Replacements in a minibinder against a DnaA N-terminal domain

The target is a DnaA N-terminal domain-containing protein from unclassified Acidobacteriota.

Target sequence: MPAAPLYAILNSEAGGAEPSNRAMTIWDQVLDALRPKMPAEDFRRWFGATAHASDSGDQITVWVPTESIRRHIVLHYGDAIDRALAALGRQNTLVRLIVGGGDEDDEEE

Starting binder sequence: GSEEEEEEEEDLEFLEMLREAIKKLEKRIERLERNGDSPENARELEFLRRRYEKVKRFYREEAERIRRKRRRSS

Computed backbone of the complex, before any changes:
Amino acid sequence: MPAAPLYAILNSEAGGAEPSNRAMTIWDQVLDALRPKMPAEDFRRWFGATAHASDSGDQITVWVPTESIRRHIVLHYGDAIDRALAALGRQNTLVRLIVGGGDEDDEEE
Amino acid sequence: GSEEEEEEEEDLEFLEMLREAIKKLEKRIERLERNGDSPENARELEFLRRRYEKVKRFYREEAERIRRKRRRSS
């Protein structure tokens, strides 16, 4: 009776074909590229509450909690985001920032 | 000096801005909860609840960092 090749079965992971980084969104990758390029306090303040919403390939949609954060990111970090996307091979992808709960916000009082 | 007072005021304004965002999310969630349990509302509620929890966590972390900064300045 031939013995089962235990080392072949138990060591089948030598190829490294299980990339855990595939669970990361494109936005997570952009954030990782941005983090070393600015002070840690600035990174946390302006990007810490952002969240990936979707990625269509042509467009990445990202949530931010307030209009003030959205404007700040667009004004001060738009170029850095574009450079991060280019470094990731996504230079033709647009980032769209959306605020709050979508299309139905209360009117200003 | 006066740079520290300006930074503290900016920090507090940032926290207040986040509190306002949290309140808006709460109101939106409550409105959807009152509107019934259609599949569209359920998807939006799940979505909003995730964002709500994320912003609340971020607020708590930022509030703690600002509190630690003030302790060092005293």

All structures and binding outcomes here are computed predictions, not measurements.

The first step makes three replacements in the binder: F14L, K27Q and R65N. F14, on helix 1, rests against target R45, W46 and I69; K27 has no regular partner; and R65, on helix 2, lies against the like-charged target R44. The modeled complex suggests that binding loosens greatly, so the starting design remains the parent sequence, the best so far. No reliable placement emerges. Leucine may cover less of the target than the ring does, though any of the three could be responsible.

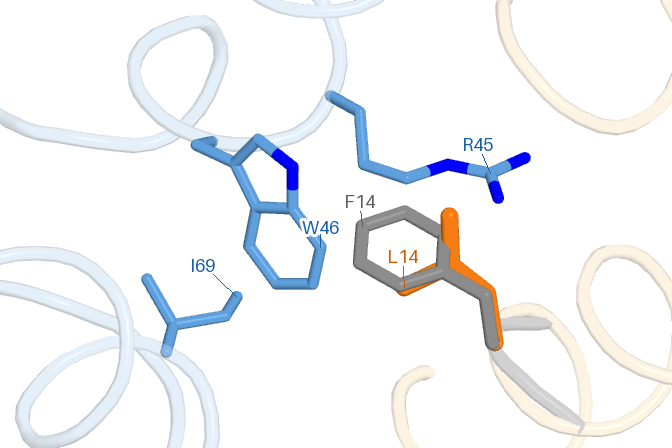
F14L overlaid on the earlier pose, with the old side chain gray, the new one orange, and target R45, W46 and I69 blue. These views use one predicted model apiece and draw its polar contacts as dashes; the text counts only contacts that most of the models share.

Next come E10K and R31Q on helix 1, where E10 only grazes target R45 and R31 makes no lasting contact. Predicted binding holds steady, and the parent sequence stays. The new residues are just as uninvolved, which probably explains why even a charge reversal is tolerated.

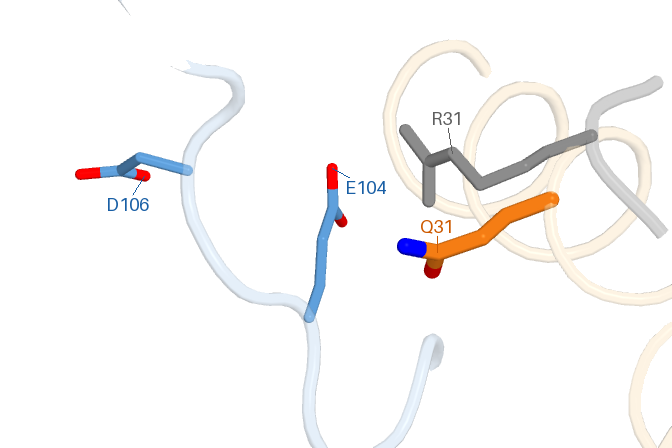
R31Q with target E104 and D106.

K24Q and R28Y also lie on helix 1. K24 has no stable partner, while R28 brushes target G101, D103 and E104. Compared with the parent sequence, this binder shows a predicted gain in affinity, and both replacements are carried forward. Q24 stays free, but Y28 lies against target G101 and hydrogen-bonds to its backbone. Glycine leaves the backbone exposed, which suits a flat ring with a polar tip, so Y28 is the likelier contributor. Binder E44 also engages target L6 and Y7, while binder K54 leaves target A49 and A51.

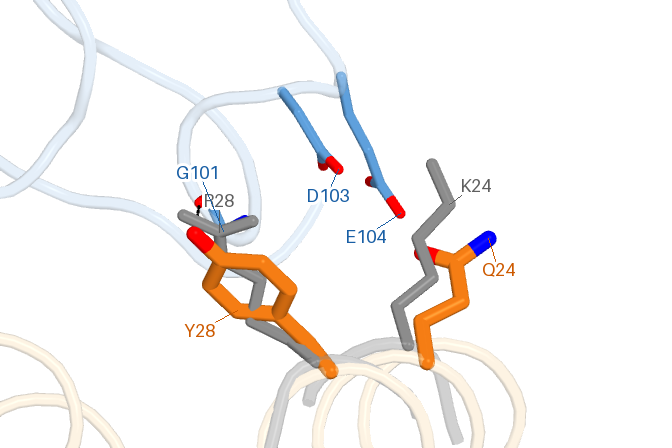
R28Y and K24Q with target G101, D103 and E104, the old binder overlaid on the new pose.

The following step combines A21T, F47L and E62L. A21 sits against target P65; on helix 2, F47 nestles among target L6, L10, A53 and W63, and E62 touches target R44. The variant shows sharply reduced binding in the model and is dropped. It finds no dependable pose. Leucine may underfill the hydrophobic patch, or threonine may crowd the proline.

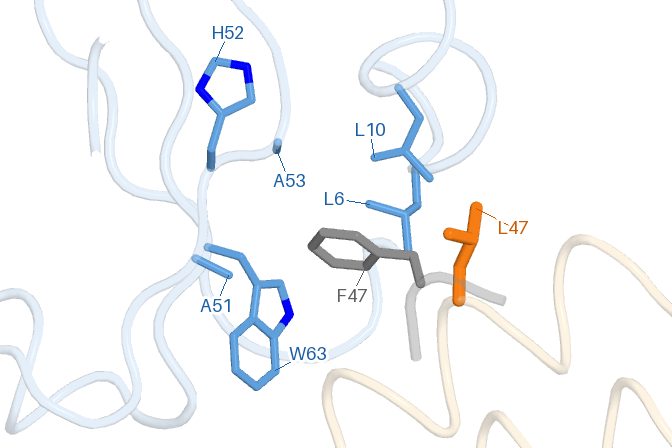
F47L overlaid on the earlier pose, with target L6, L10, A53 and W63.

F58W and E62D alter helix 2, where F58 covers target R44, R45 and A49 and E62 meets target R44. The prediction is that the pair reduces binding, so neither is kept. The binder docks differently, with W58 on target V74 and D62 forming a salt bridge to target R70 near the like-charged E67. The bulkier ring may fit the original site poorly, and new contacts need not mean a better interface.

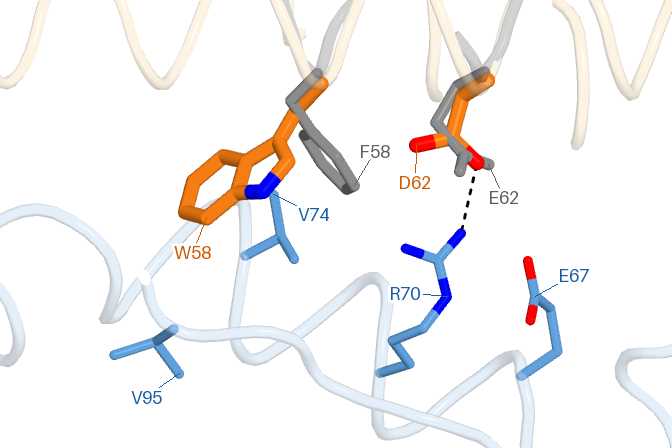
F58W and E62D with target E67, R70 and V74, the old binder overlaid on the new pose.

Now consider Q24E, Y28Q and V55T. Q24 is unengaged, Y28 holds target G101, and V55 on helix 2 leans on target W63. The computed result is a large loss relative to the parent sequence, which stands. The model cannot settle on a placement. Plausibly the missing ring, a polar threonine beside tryptophan, or added negative charge near the target's acidic tail is costly.

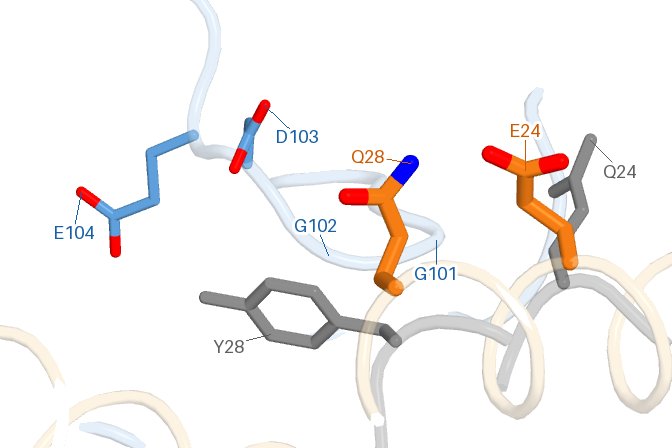
Y28Q and Q24E with target G101, G102, D103 and E104.

F14Y, M17F and L48F each put a new ring at the interface. F14 contacts target R45 and W46, M17 on helix 1 contacts target T66, S68 and I69, and L48 on helix 2 contacts target L6. Modeling suggests much looser binding, and the set is discarded. With no trustworthy pose to inspect, crowding by the larger side chains is only a guess.

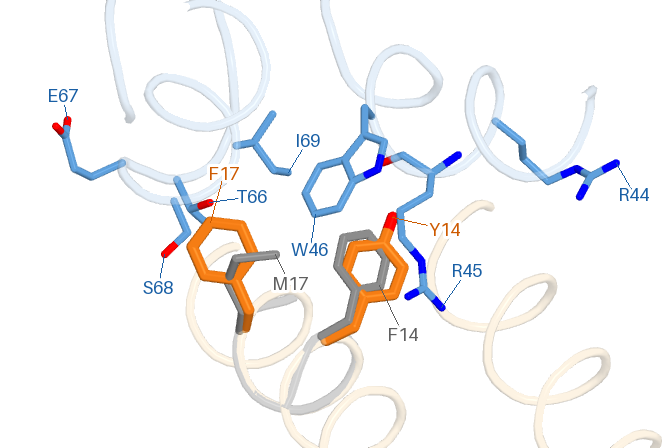
M17F and F14Y overlaid on the earlier pose, with target R45, W46, T66, S68 and I69.

Another step brings F14Q, F47M and R65E. The phenylalanines occupy separate patches, F14 at target R45 and W46 and F47 around target L10 and W63, while R65 adjoins target R44. Predicted binding deteriorates severely, leaving the parent sequence in place. No convincing complex forms. Glutamate should suit a neighboring arginine, so losing the two rings seems the likelier cause.

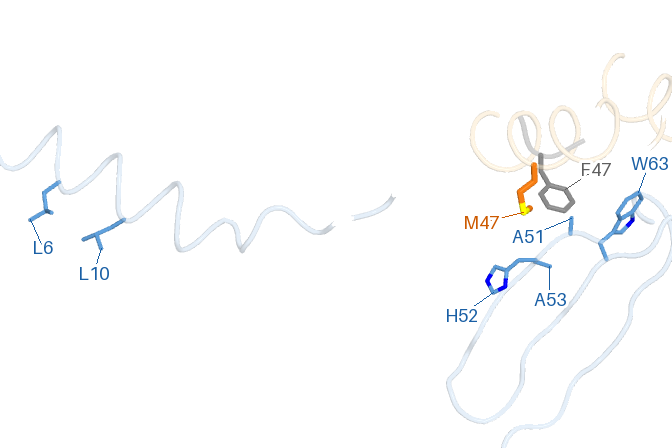
F47M with target L6, L10, A53 and W63.

E40R, R51Q and E61Q all fall on helix 2. E40 touches target Y7, R51 touches target A51 and W63, and E61 has no steady partner. This binder is predicted to gain affinity and becomes the parent sequence. R40 still lies on Y7, Q51 keeps W63, and Q61 stays free, while binder D11 nears the like-charged target E41. Arginine often pairs well with aromatic rings, but the contacts do not clearly explain the gain.

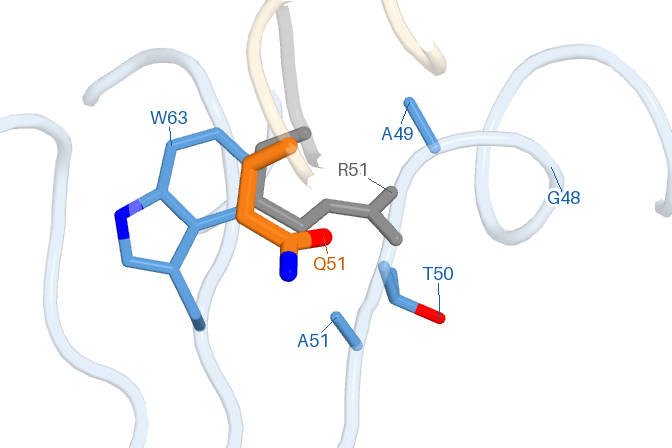
R51Q with target A49, A51 and W63.

The next replacements are Y28F, E46A and Q51L. Y28 hydrogen-bonds to target G101, E46 on helix 2 is unengaged, and Q51 rests on target W63. The variant shows far weaker predicted binding and is set aside. F28 lies on target G100 and G101 but lacks the hydroxyl for that bond. L51 keeps W63, and binder R43 loses target L10. The hydroxyl may matter, although it is not tested alone.

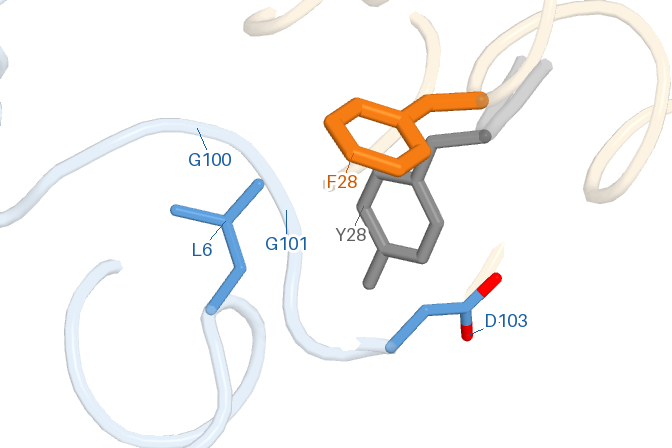
Y28F with target L6, G100, G101 and D103.

R31I and E46H replace residues without regular contacts, and F47V replaces the ring among target L6, L10, A53 and W63. The model calls this a major reduction in binding, so the parent sequence is retained. None of the new residues holds the target, the pose shifts, and binder R40 and R43 lose target Y7 and L10. Valine is probably too short to reach the patch.

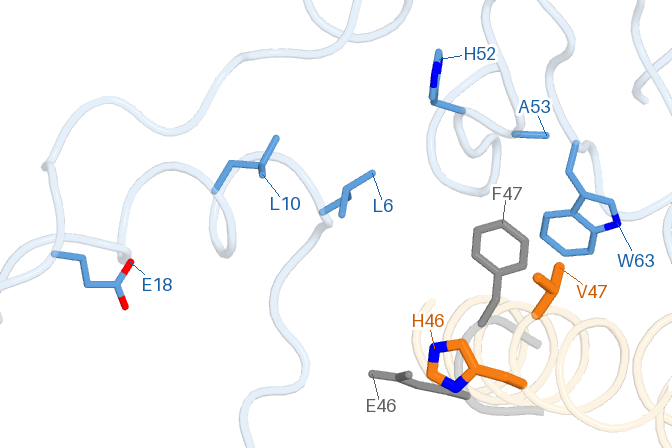
F47V and E46H with target L6, L10, A53 and W63.

D11W and F58D follow. D11, on helix 1, forms a salt bridge with target R45 near target E41, and F58 spreads over target R44, R45, G48 and A49. The result is a steep predicted loss, and neither is adopted. No pose is credible. The pair removes both a salt bridge and a broad ring, and an acid at 58 apparently cannot compensate, despite the nearby arginines.

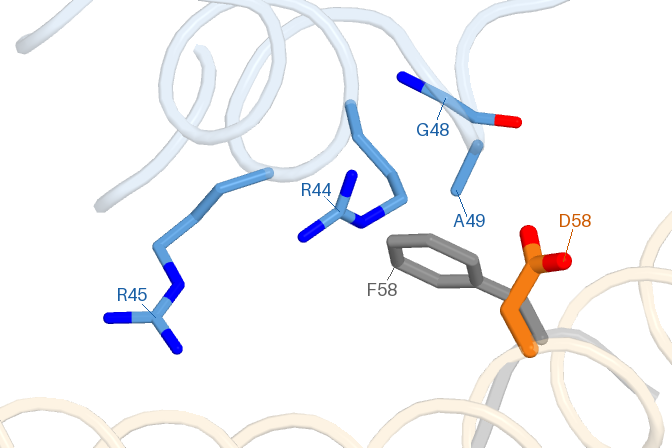
F58D overlaid on the earlier pose, with target R44, R45, G48 and A49.

A21L and K54R enlarge two side chains. A21 meets target P65, while K54 on helix 2 touches target A49 and hydrogen-bonds to the backbone of target T50. The prediction points to far looser binding, and the parent sequence stays. The binder cannot be placed with confidence. As with threonine earlier, position 21 may lack room beside the proline, though K54R could also contribute.

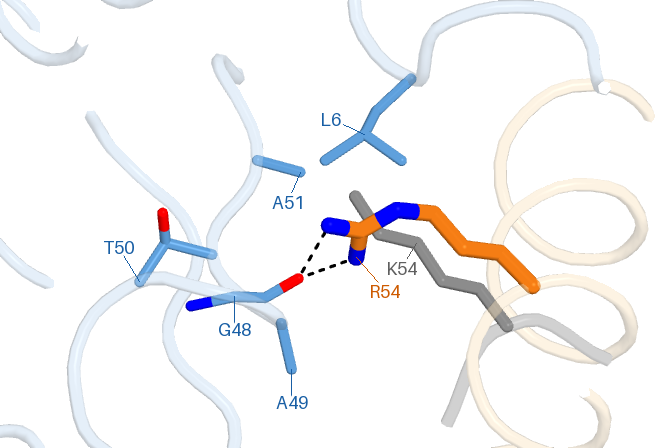
K54R with target G48, A49, T50 and A51.

Then come Q24K and F58H. Q24 skims target E104, and F58 lies across target R44, R45, G48 and A49. Modeled binding holds level, and the pair is not taken up. K24 skims target D106, and H58 keeps all those partners but R45, which now forms a salt bridge with binder E62. Binder F14 also reaches target I69. A compact, flat ring seems sufficient at 58.

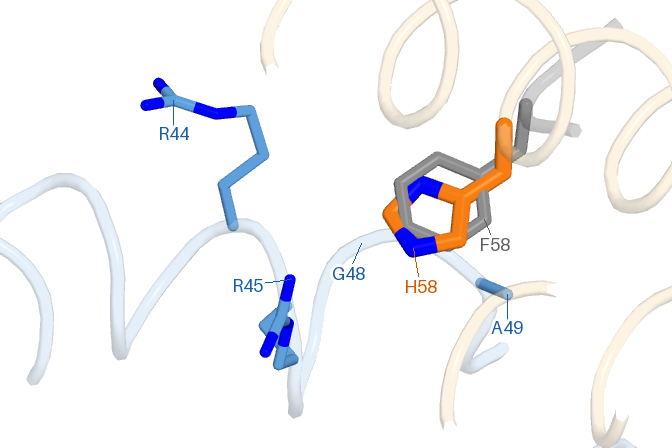
F58H with target R44, R45, G48 and A49.

E46D, F47H and K54R share helix 2. E46 is free, F47 fills the patch around target L10 and W63, and K54 contacts target A49 and T50. Against the parent sequence, expected affinity falls greatly, so these are dropped. D46 remains free, and R54 touches target A49 and A51. H47 hydrogen-bonds to and rests on W63 but abandons L6, L10 and A53, while binder R40 and R43 lose their hold. Histidine is probably too polar for this greasy site.

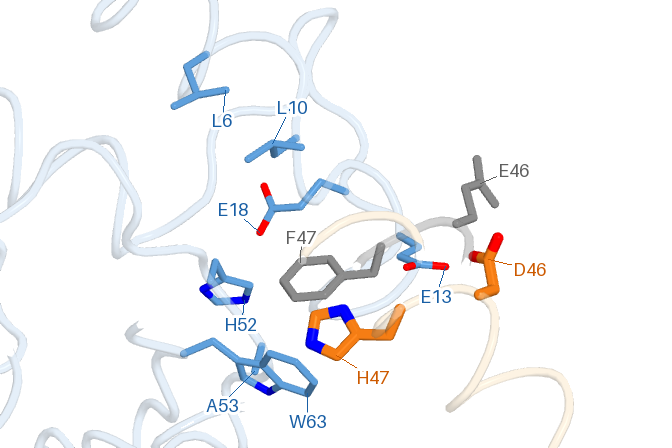
F47H and E46D with target L6, L10, A53 and W63.

The next step tries R31Y, F58W and R65W. R31 is unengaged, F58 covers target R44, R45, G48 and A49, and R65 abuts target R44. The variant shows greatly reduced binding in the prediction and is not kept. Y31 stays free, W58 retains the same partners, and W65 meets target E41. The contacts offer little explanation, though both variants carrying W58 have fared worse.

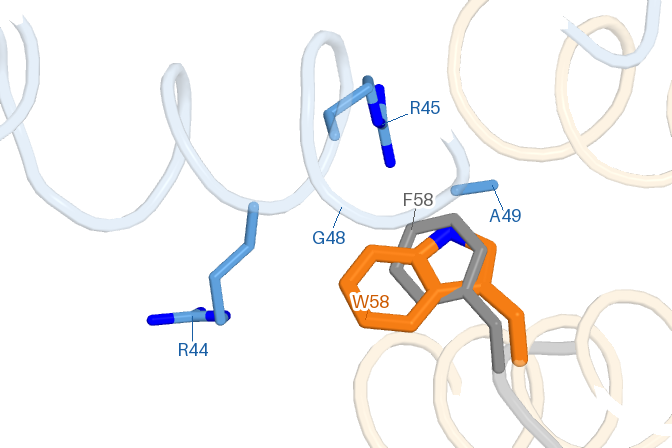
F58W with target R44, R45, G48 and A49.

M17G, R50K and K54N are made together. M17 lies on target T66 and I69, R50 on helix 2 has no stable contact, and K54 touches target A49 and T50. The model indicates enhanced binding, making this the new parent sequence. G17 only brushes T66, and K50 and N54 make no lasting contact. However, binder F14 reaches target I69, binder E62 pairs with target R45, and binder D11 leaves the like-charged target E41. Removing bulk may let the helices seat better, but the first two contacts also appeared with Q24K and F58H, without a gain.

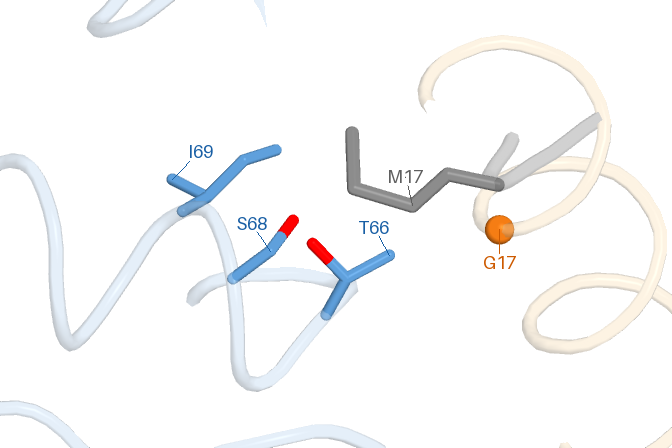
M17G with target T66, S68 and I69.

L18M, L48N and K69S come next. L18 on helix 1 grazes target P65, T66 and I69; on helix 2, L48 touches target L6 and K69 forms a salt bridge with target E41. The computed result is parity with the parent sequence, which is retained. M18 settles on P65, N48 skims target W63, and S69 is free, while binder R40 and R43 lose some contact. The lost interactions may be minor, or offset by M18.

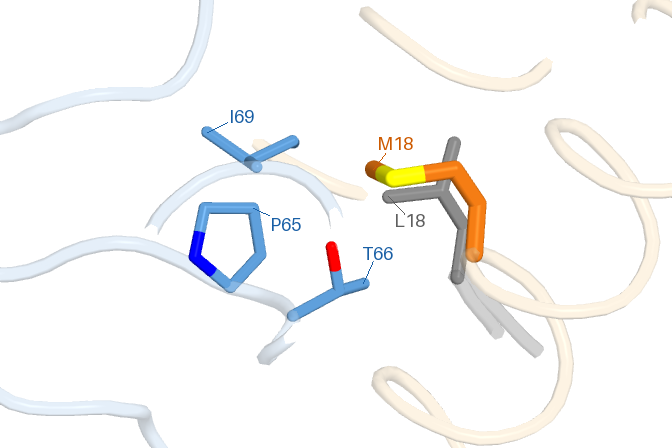
L18M with target P65, T66 and I69.

V55L and R65I change helix 2. V55 contacts target W63 and P65, and R65 pairs with target E41 close to the like-charged R44 and R45. The modeled complex suggests no change in binding, so the parent sequence stands. L55 keeps only P65, which binder A21 no longer touches, and I65 rests on R44. Relief from charge repulsion may balance the lost salt bridge.

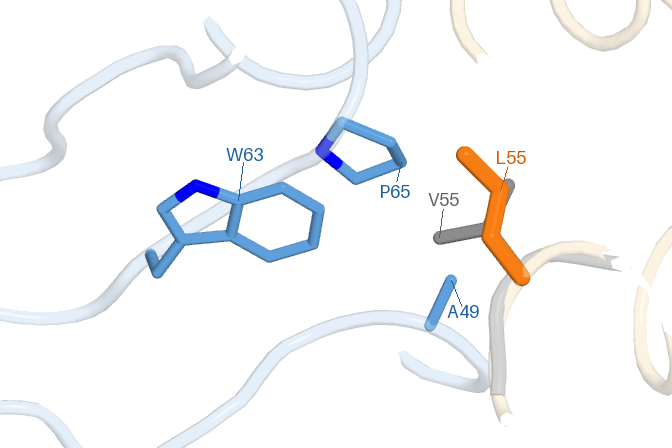
V55L with target A49, W63 and P65.

The best design overall carries M17G, K24Q, R28Y, E40R, R50K, R51Q, K54N and E61Q. It has a confidently modeled interface and is predicted to bind far better than the start.

Final binder sequence: GSEEEEEEEEDLEFLEGLREAIKQLEKYIERLERNGDSPRNARELEFLRKQYENVKRFYRQEAERIRRKRRRSS

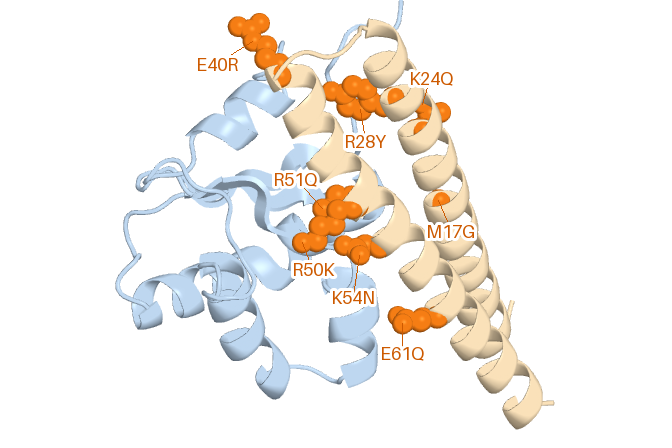
The whole final complex, with the target pale blue, the binder pale orange, and side chains that differ from the start as orange spheres.

For this target, the predictions favor three aromatic anchors on the binder: F47 on target L6, L10, A53 and W63; F14 on target R45, W46 and I69; and phenylalanine or histidine at 58, over target R44 to A49. They also favor tyrosine at 28 for the backbone of target G101, a small residue at 21 beside target P65, and a nonpolar one at 55. Around these, binder R40 and E44 hold target Y7, binder R43 engages target L10, N11 and E18, and the binder's acidic D11 and E62 pair with target R45. Binder positions 10, 24, 65 and 69 appear more forgiving, and 17 needs no side chain.

The predictions argue against replacing F14 or F47, tryptophan or aspartate at 58, enlarging A21, and removing the hydroxyl of Y28. Because every step changes several residues at once, these preferences remain inferences.